Engineer: The target is a bacterial winged helix DNA-binding domain-containing protein: MKALDGLDPVFEHRARLAIAVLLARHGEISFARFKQQLELTDGNLGAQLRKLEDAGCIALRRDFVERKPVTWYTLTSAGRKALDRHLQALQAVIATAAG

The starting nanobody, numbered sequentially along the chain, is: QVQLQESGGGLVQAGGSLRLSCAAAGRTSSTLSMGWFRQAPGKEREFVGTMLLLTGSTYYADSVKGRFIISRDNAKNTVYLQMNSLKPEDTAVYYCAASELYTPRNFAGAYWGQGTQVTVSS

Analyst: All structures and outcomes here are computed predictions, not laboratory measurements.

Engineer: The first mutant is L54F+Y102V. The binder's L54, in CDR2, rests against target V21, A24 and R25. Its Y102, in CDR3, hydrogen-bonds to target D84 and touches L87. How does it fare?

Analyst: It is predicted to bind worse, and is dropped. No reliable pose emerges. Valine cannot supply tyrosine's hydroxyl, and phenylalanine may crowd its site, but either could be responsible.

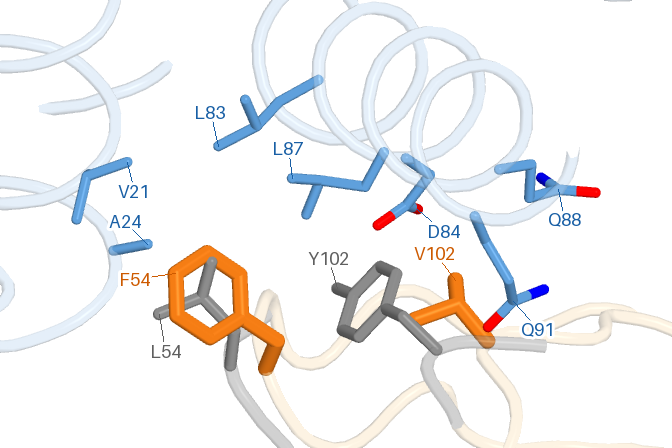
L54F+Y102V near target V21, A24, D84 and L87, with old side chains gray, new ones orange and target residues blue. Only one of the repeated predictions is pictured each time, with dashes for its possible hydrogen bonds; only those that persist from model to model count as bonds in the text.

Engineer: What about L101S, in CDR3, where the leucine lies against target Q91?

Analyst: Predicted affinity decreases sharply. The binder has no dependable placement, suggesting that a small polar side chain cannot replace leucine's packing.

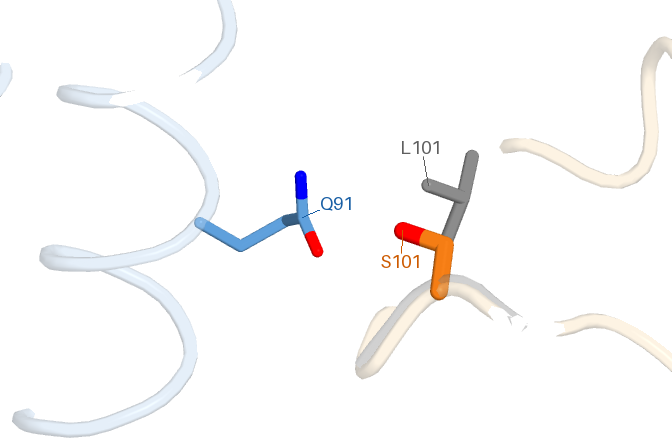
L101S overlaid on the earlier pose, beside target Q91.

Engineer: L52N changes a CDR2 leucine that touches target D84.

Analyst: The calculation strongly disfavors it. The pose becomes uncertain. Although asparagine could hydrogen-bond to aspartate, leucine's nonpolar shape seems to matter more here.

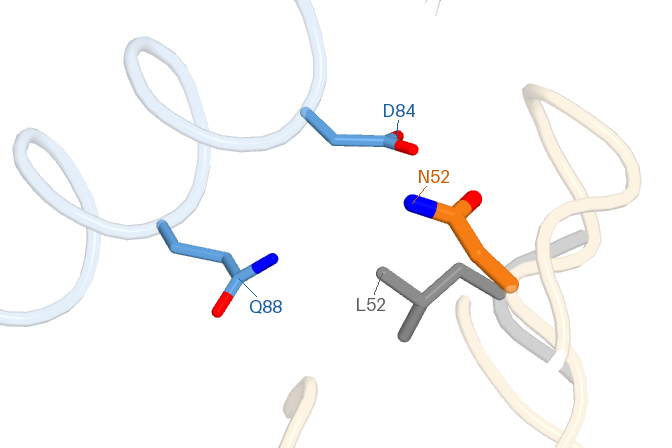
L52N overlaid on the earlier pose, near target D84 and Q88.

Engineer: And L54I alone, at the leucine facing target V21, A24 and R25?

Analyst: Predicted affinity increases, making this the best design so far. I54 sits against target L87 instead. Binder T55 gains packing with target R80 and L83, and Y102 gains a backbone hydrogen bond with target Q91. Isoleucine branches closer to the backbone, which may seat the loop more snugly against that helix.

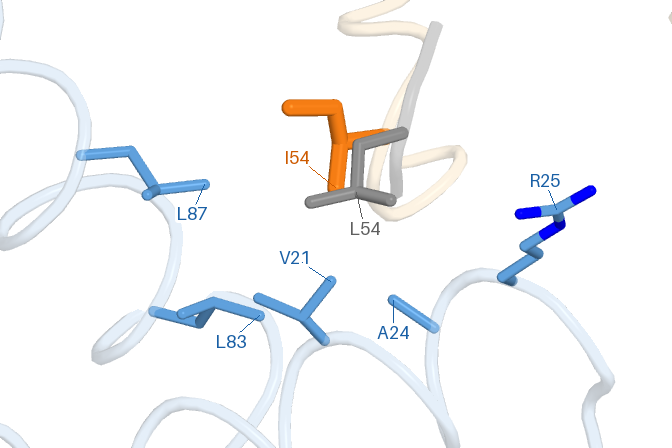
L54I among target V21, A24, R25, L83 and L87.

Engineer: Keeping I54, take L52T+Y102R. L52 touches target D84, while Y102 contacts target D84, L87 and Q91.

Analyst: This is a much poorer predicted binder. There is no trustworthy pose, even though arginine could pair with D84. Losing either the leucine or the aromatic ring might explain it.

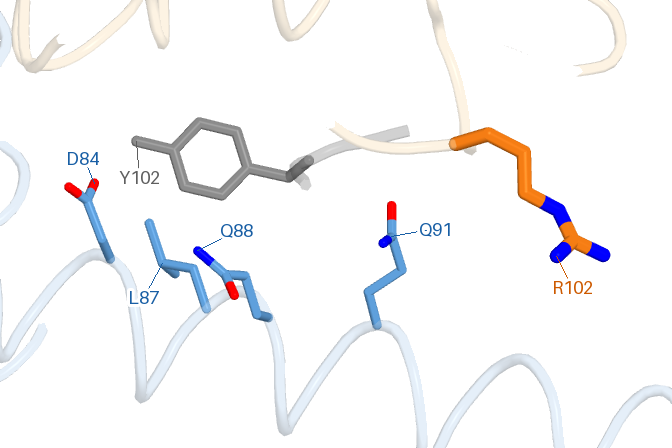
Y102R overlaid on the earlier pose, near target D84, L87, Q88 and Q91.

Engineer: In L52G+L101V, one leucine leaves target D84, and the other only grazes target Q91. What happens?

Analyst: It comes out far behind in the prediction. The complex is poorly defined. Both mutations remove nonpolar bulk, and their effects cannot be separated here.

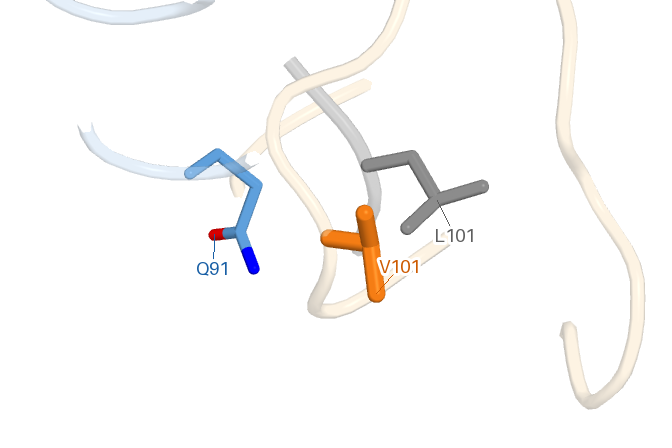
L101V beside target Q91.

Engineer: Next is T55M. This CDR2 threonine nestles against target R80, L83 and D84, with a hydrogen bond to D84 and a backbone one with R80.

Analyst: Predicted affinity is essentially unchanged, so T55 stays. Methionine loses both hydrogen bonds but keeps the packing and reaches target A24. Binder L52 and Y102 trade packing on target D84 for Q88, to which binder Y59 now hydrogen-bonds. The gains plausibly offset the losses.

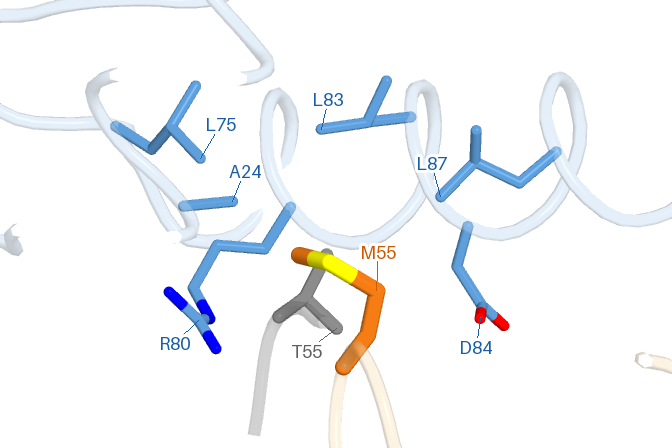
T55M among target A24, R80, L83 and D84.

Engineer: How about S57V+T103V? S57, in CDR2, hydrogen-bonds to target D84, and T103, in CDR3, just brushes target Q88 and Q91.

Analyst: The calculation favors it, and it becomes the best design so far. V57 lies against target R80 and D84, while V103 only skims Q91. Binder L52, Y59 and Y102 gain contacts with target Q88, although L52 leaves D84 and T55 stops packing against R80. Wider contact with the helix may help, but neither mutation can be credited alone.

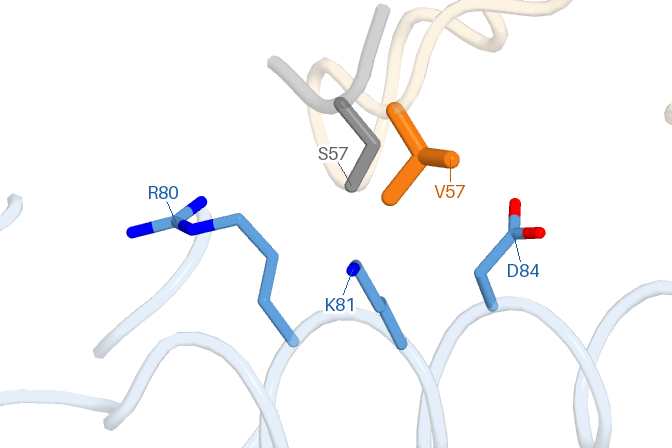
S57V near target R80, K81 and D84.

Engineer: On that background comes T55K+Y102H. T55 contacts target R80, L83 and D84, and Y102 spans target D84, L87, Q88 and Q91.

Analyst: It is predicted to bind far worse. The nanobody adopts a different pose, with K55 against target D54 and G56, and H102 against target D8, V10 and A55. Replacing two of D84's hydrogen-bond partners together probably undermines the original site.

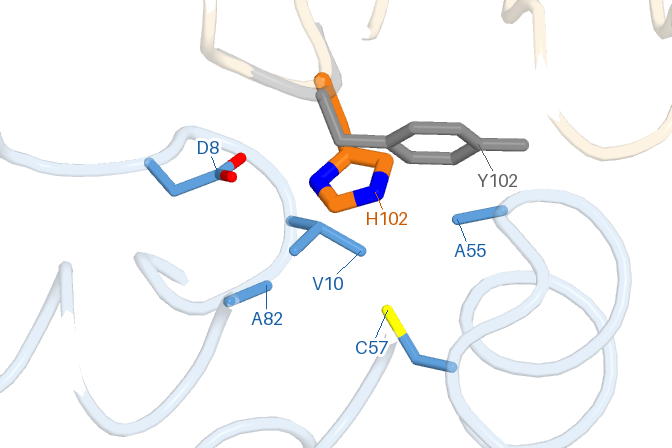
Y102H, with the old binder overlaid on the new pose, near target D8, V10 and A55.

Engineer: What does Y59A+P104S do? Y59, in CDR2, hydrogen-bonds to target D84 and Q88, and P104, in CDR3, leans on Q88.

Analyst: Predicted affinity falls steeply. The pose shifts, A59 makes no consistent contact, and S104 hardly reaches Q88. Binder V57 and Y102 also lose packing on target R80 and Q91, respectively. The missing tyrosine is a plausible cause, though serine may contribute.

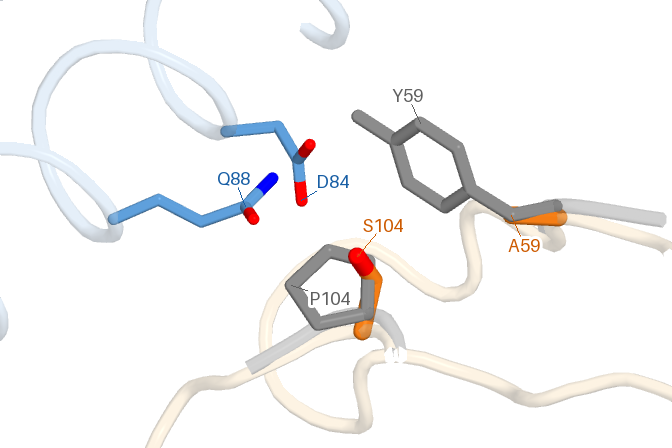
Y59A+P104S near target D84 and Q88.

Engineer: Consider I54L+Y102F. I54 touches target L87, while Y102 packs along the helix and hydrogen-bonds with target D84 and Q91.

Analyst: The prediction puts it well behind. L54 returns to target A24 and R25, and V57 loses target R80. F102 still covers D84, L87 and Q88, but makes neither hydrogen bond. The hydroxyl may matter, yet this mutant also undoes the favored L54I.

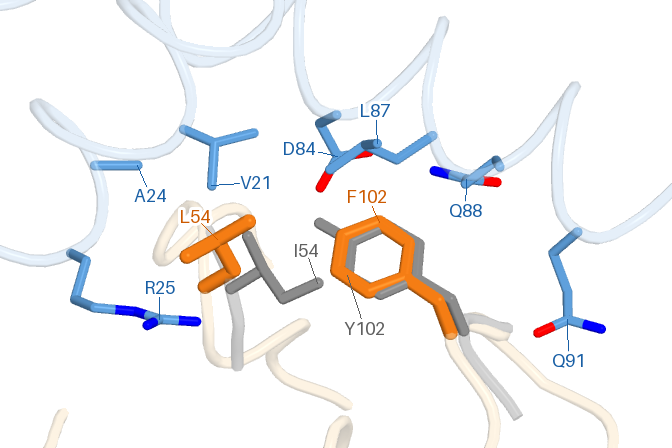
I54L+Y102F near target A24, R25, D84, L87 and Q88.

Engineer: Then there is V57S+P104T, with V57 currently against target R80 and D84, and P104 against target Q88.

Analyst: This is a better predicted binder, and is now the best design so far. S57 regains its hydrogen bond to D84, and T104 forms one with Q88, which proline's side chain cannot do. Binder L52 and T55 recover packing on target D84 and R80, respectively. Y59 gives up its Q88 bond and meets target K81, while Y102 loses packing on Q91. The two hydroxyls probably suit this polar surface, though their shares are unknown.

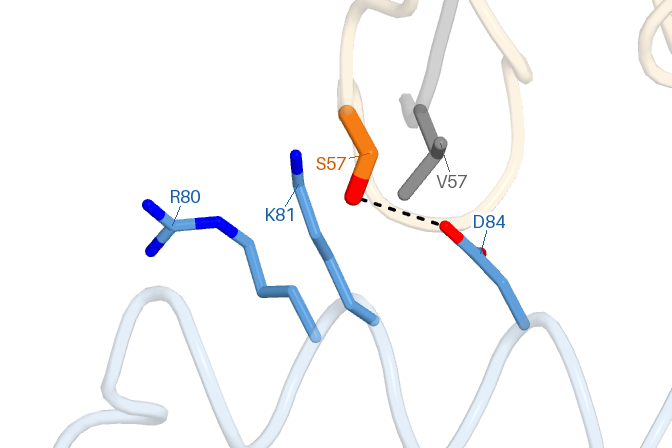
V57S near target R80, K81 and D84.

Engineer: Carrying those forward, what about Y59K? The tyrosine lies against target K81 and hydrogen-bonds to D84.

Analyst: It is heavily disfavored by the calculation. K59 finds no stable partner, and binder Y102 loses a backbone hydrogen bond with target Q88. Like alanine, lysine lacks the rigid ring that presumably positions a hydroxyl at D84, and K81 may repel its charge.

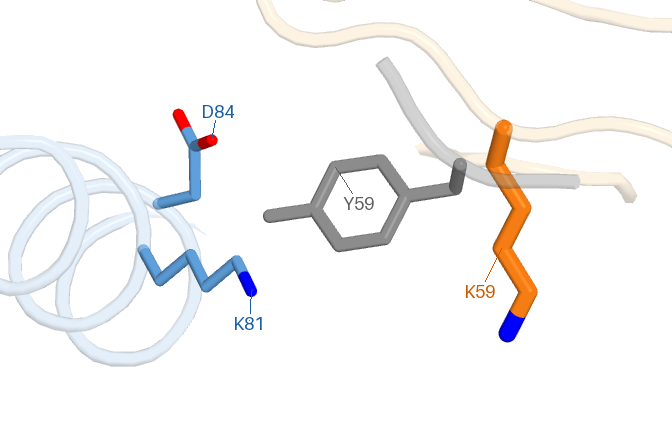
Y59K beside target K81 and D84.

Engineer: S57M+L101Y replaces the serine bonded to target D84 and the leucine touching target Q91.

Analyst: Predicted affinity drops a long way. No convincing pose remains. Both replacements are larger, so crowding at either position is possible.

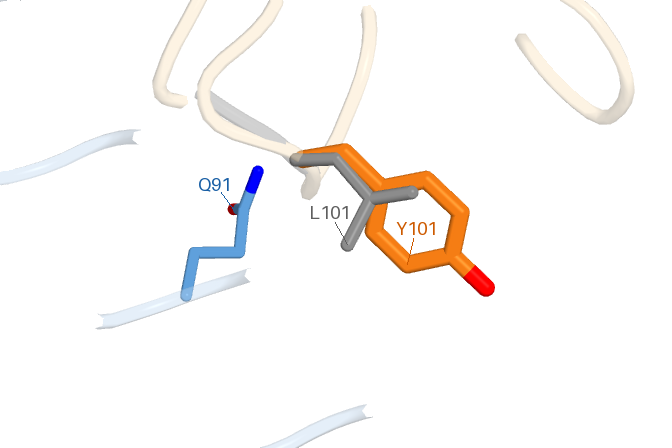
L101Y overlaid on the earlier pose, beside target Q91.

Engineer: And L52N+L101W, at the leucines contacting target D84 and Q91, respectively?

Analyst: That mutant is predicted to bind much worse. Its placement is unresolved. L52N was already strongly disfavored alone, so this says little about tryptophan.

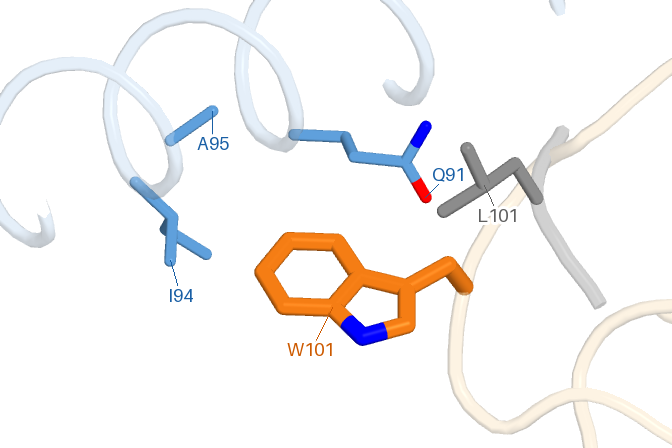
L101W near target Q91, I94 and A95.

Engineer: How does L52Y+T55Q compare? L52 touches target D84, and T55 hydrogen-bonds to it while packing against target R80 and L83.

Analyst: It lands far behind in the prediction, without a credible pose. Since the long methionine was tolerated at 55, length alone seems an unlikely problem there. Glutamine's polarity or tyrosine's bulk could be.

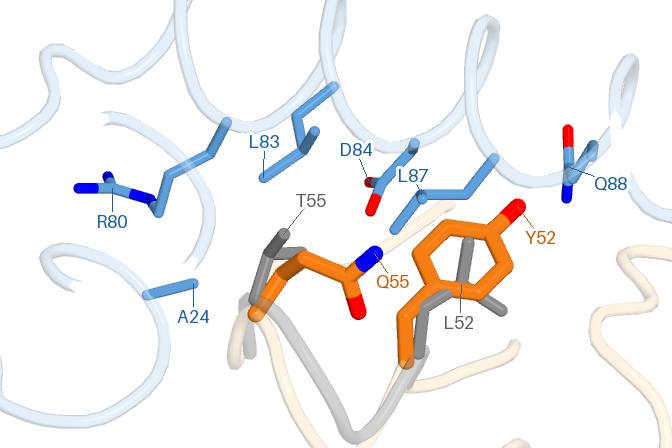
L52Y+T55Q overlaid on the earlier pose, near target R80, L83, D84 and Q88.

Engineer: Take L52G by itself, removing the side chain that meets target D84.

Analyst: The calculation disfavors it by a wide margin. The pose is again uncertain. As with asparagine, the likely loss is leucine's nonpolar packing, which may also support the neighboring binder loops.

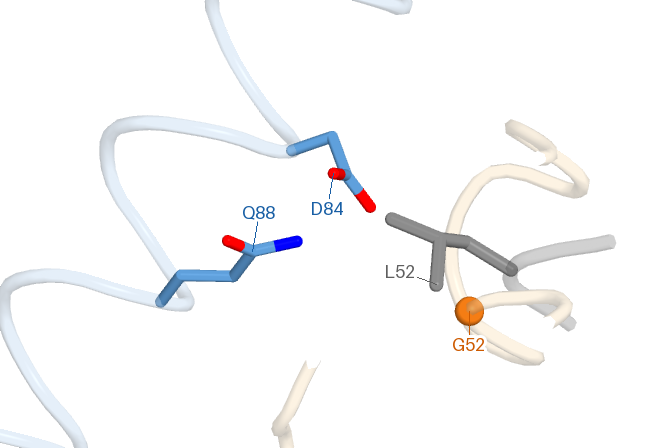
L52G near target D84 and Q88.

Engineer: What about T55G, at the threonine tucked against target R80, L83 and D84?

Analyst: It is a far poorer predicted binder. The backbones of binder G55, G56 and S57 hydrogen-bond to D84, and L52 reaches target Q88. However, the packing at 55 vanishes, Y59 loses target K81 and D84, and Y102 loses its backbone bond with Q88. Considering methionine too, this site appears to need a side chain that fills it.

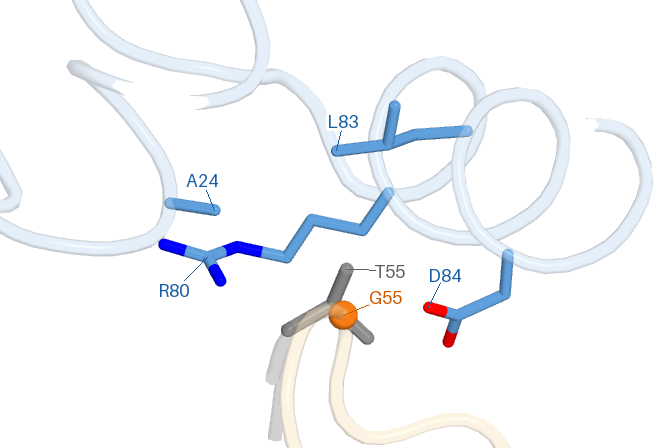
T55G among target A24, R80, L83 and D84.

Engineer: S57H swaps the serine that hydrogen-bonds to target D84 for histidine.

Analyst: Predicted affinity decreases greatly, and no well-defined pose is found. Histidine can hydrogen-bond too, but its ring may be too large for a spot that accommodates serine or valine.

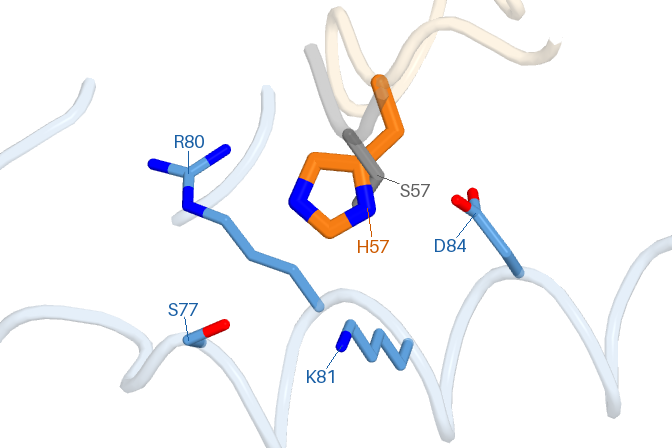
S57H overlaid on the earlier pose, near target S77, R80, K81 and D84.

Engineer: Which design is best overall?

Analyst: The one carrying L54I+T103V+P104T, which is predicted to bind far better than the start, with a confidently modelled interface: QVQLQESGGGLVQAGGSLRLSCAAAGRTSSTLSMGWFRQAPGKEREFVGTMLLITGSTYYADSVKGRFIISRDNAKNTVYLQMNSLKPEDTAVYYCAASELYVTRNFAGAYWGQGTQVTVSS

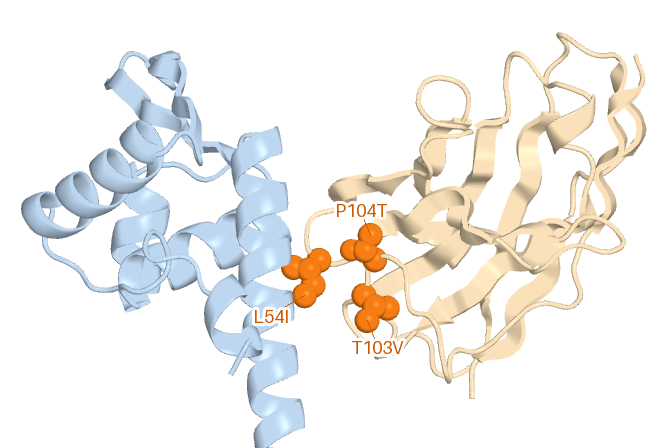
The final complex, with the target pale blue, the binder pale orange and side chains that differ from the start as orange spheres.

Engineer: So what does this target want from a binder?

Analyst: The predictions favor gripping the target helix from R80 to Q91, with hydroxyls from binder T55, S57, Y59 and Y102 gathered around target D84. Around them, they favor nonpolar packing: binder L52 against D84, I54 against L87 and L101 against Q91. Binder position 55 needs to cover target R80 and L83, which threonine and methionine both do, while 57 is best kept small. The tyrosines add ring contacts, Y59 with target K81 and Y102 with L87 and Q88, although Y102 was only changed alongside other residues. Binder T104, bonded to Q88, and the peripheral V103 belong to favored pairs, so their individual value is uncertain.

The predictions argue against glycine at binder position 52 or 55, asparagine at 52, serine at 101 and histidine at 57. They also disfavor every mutant that adds a positive charge, despite the nearby acidic D84.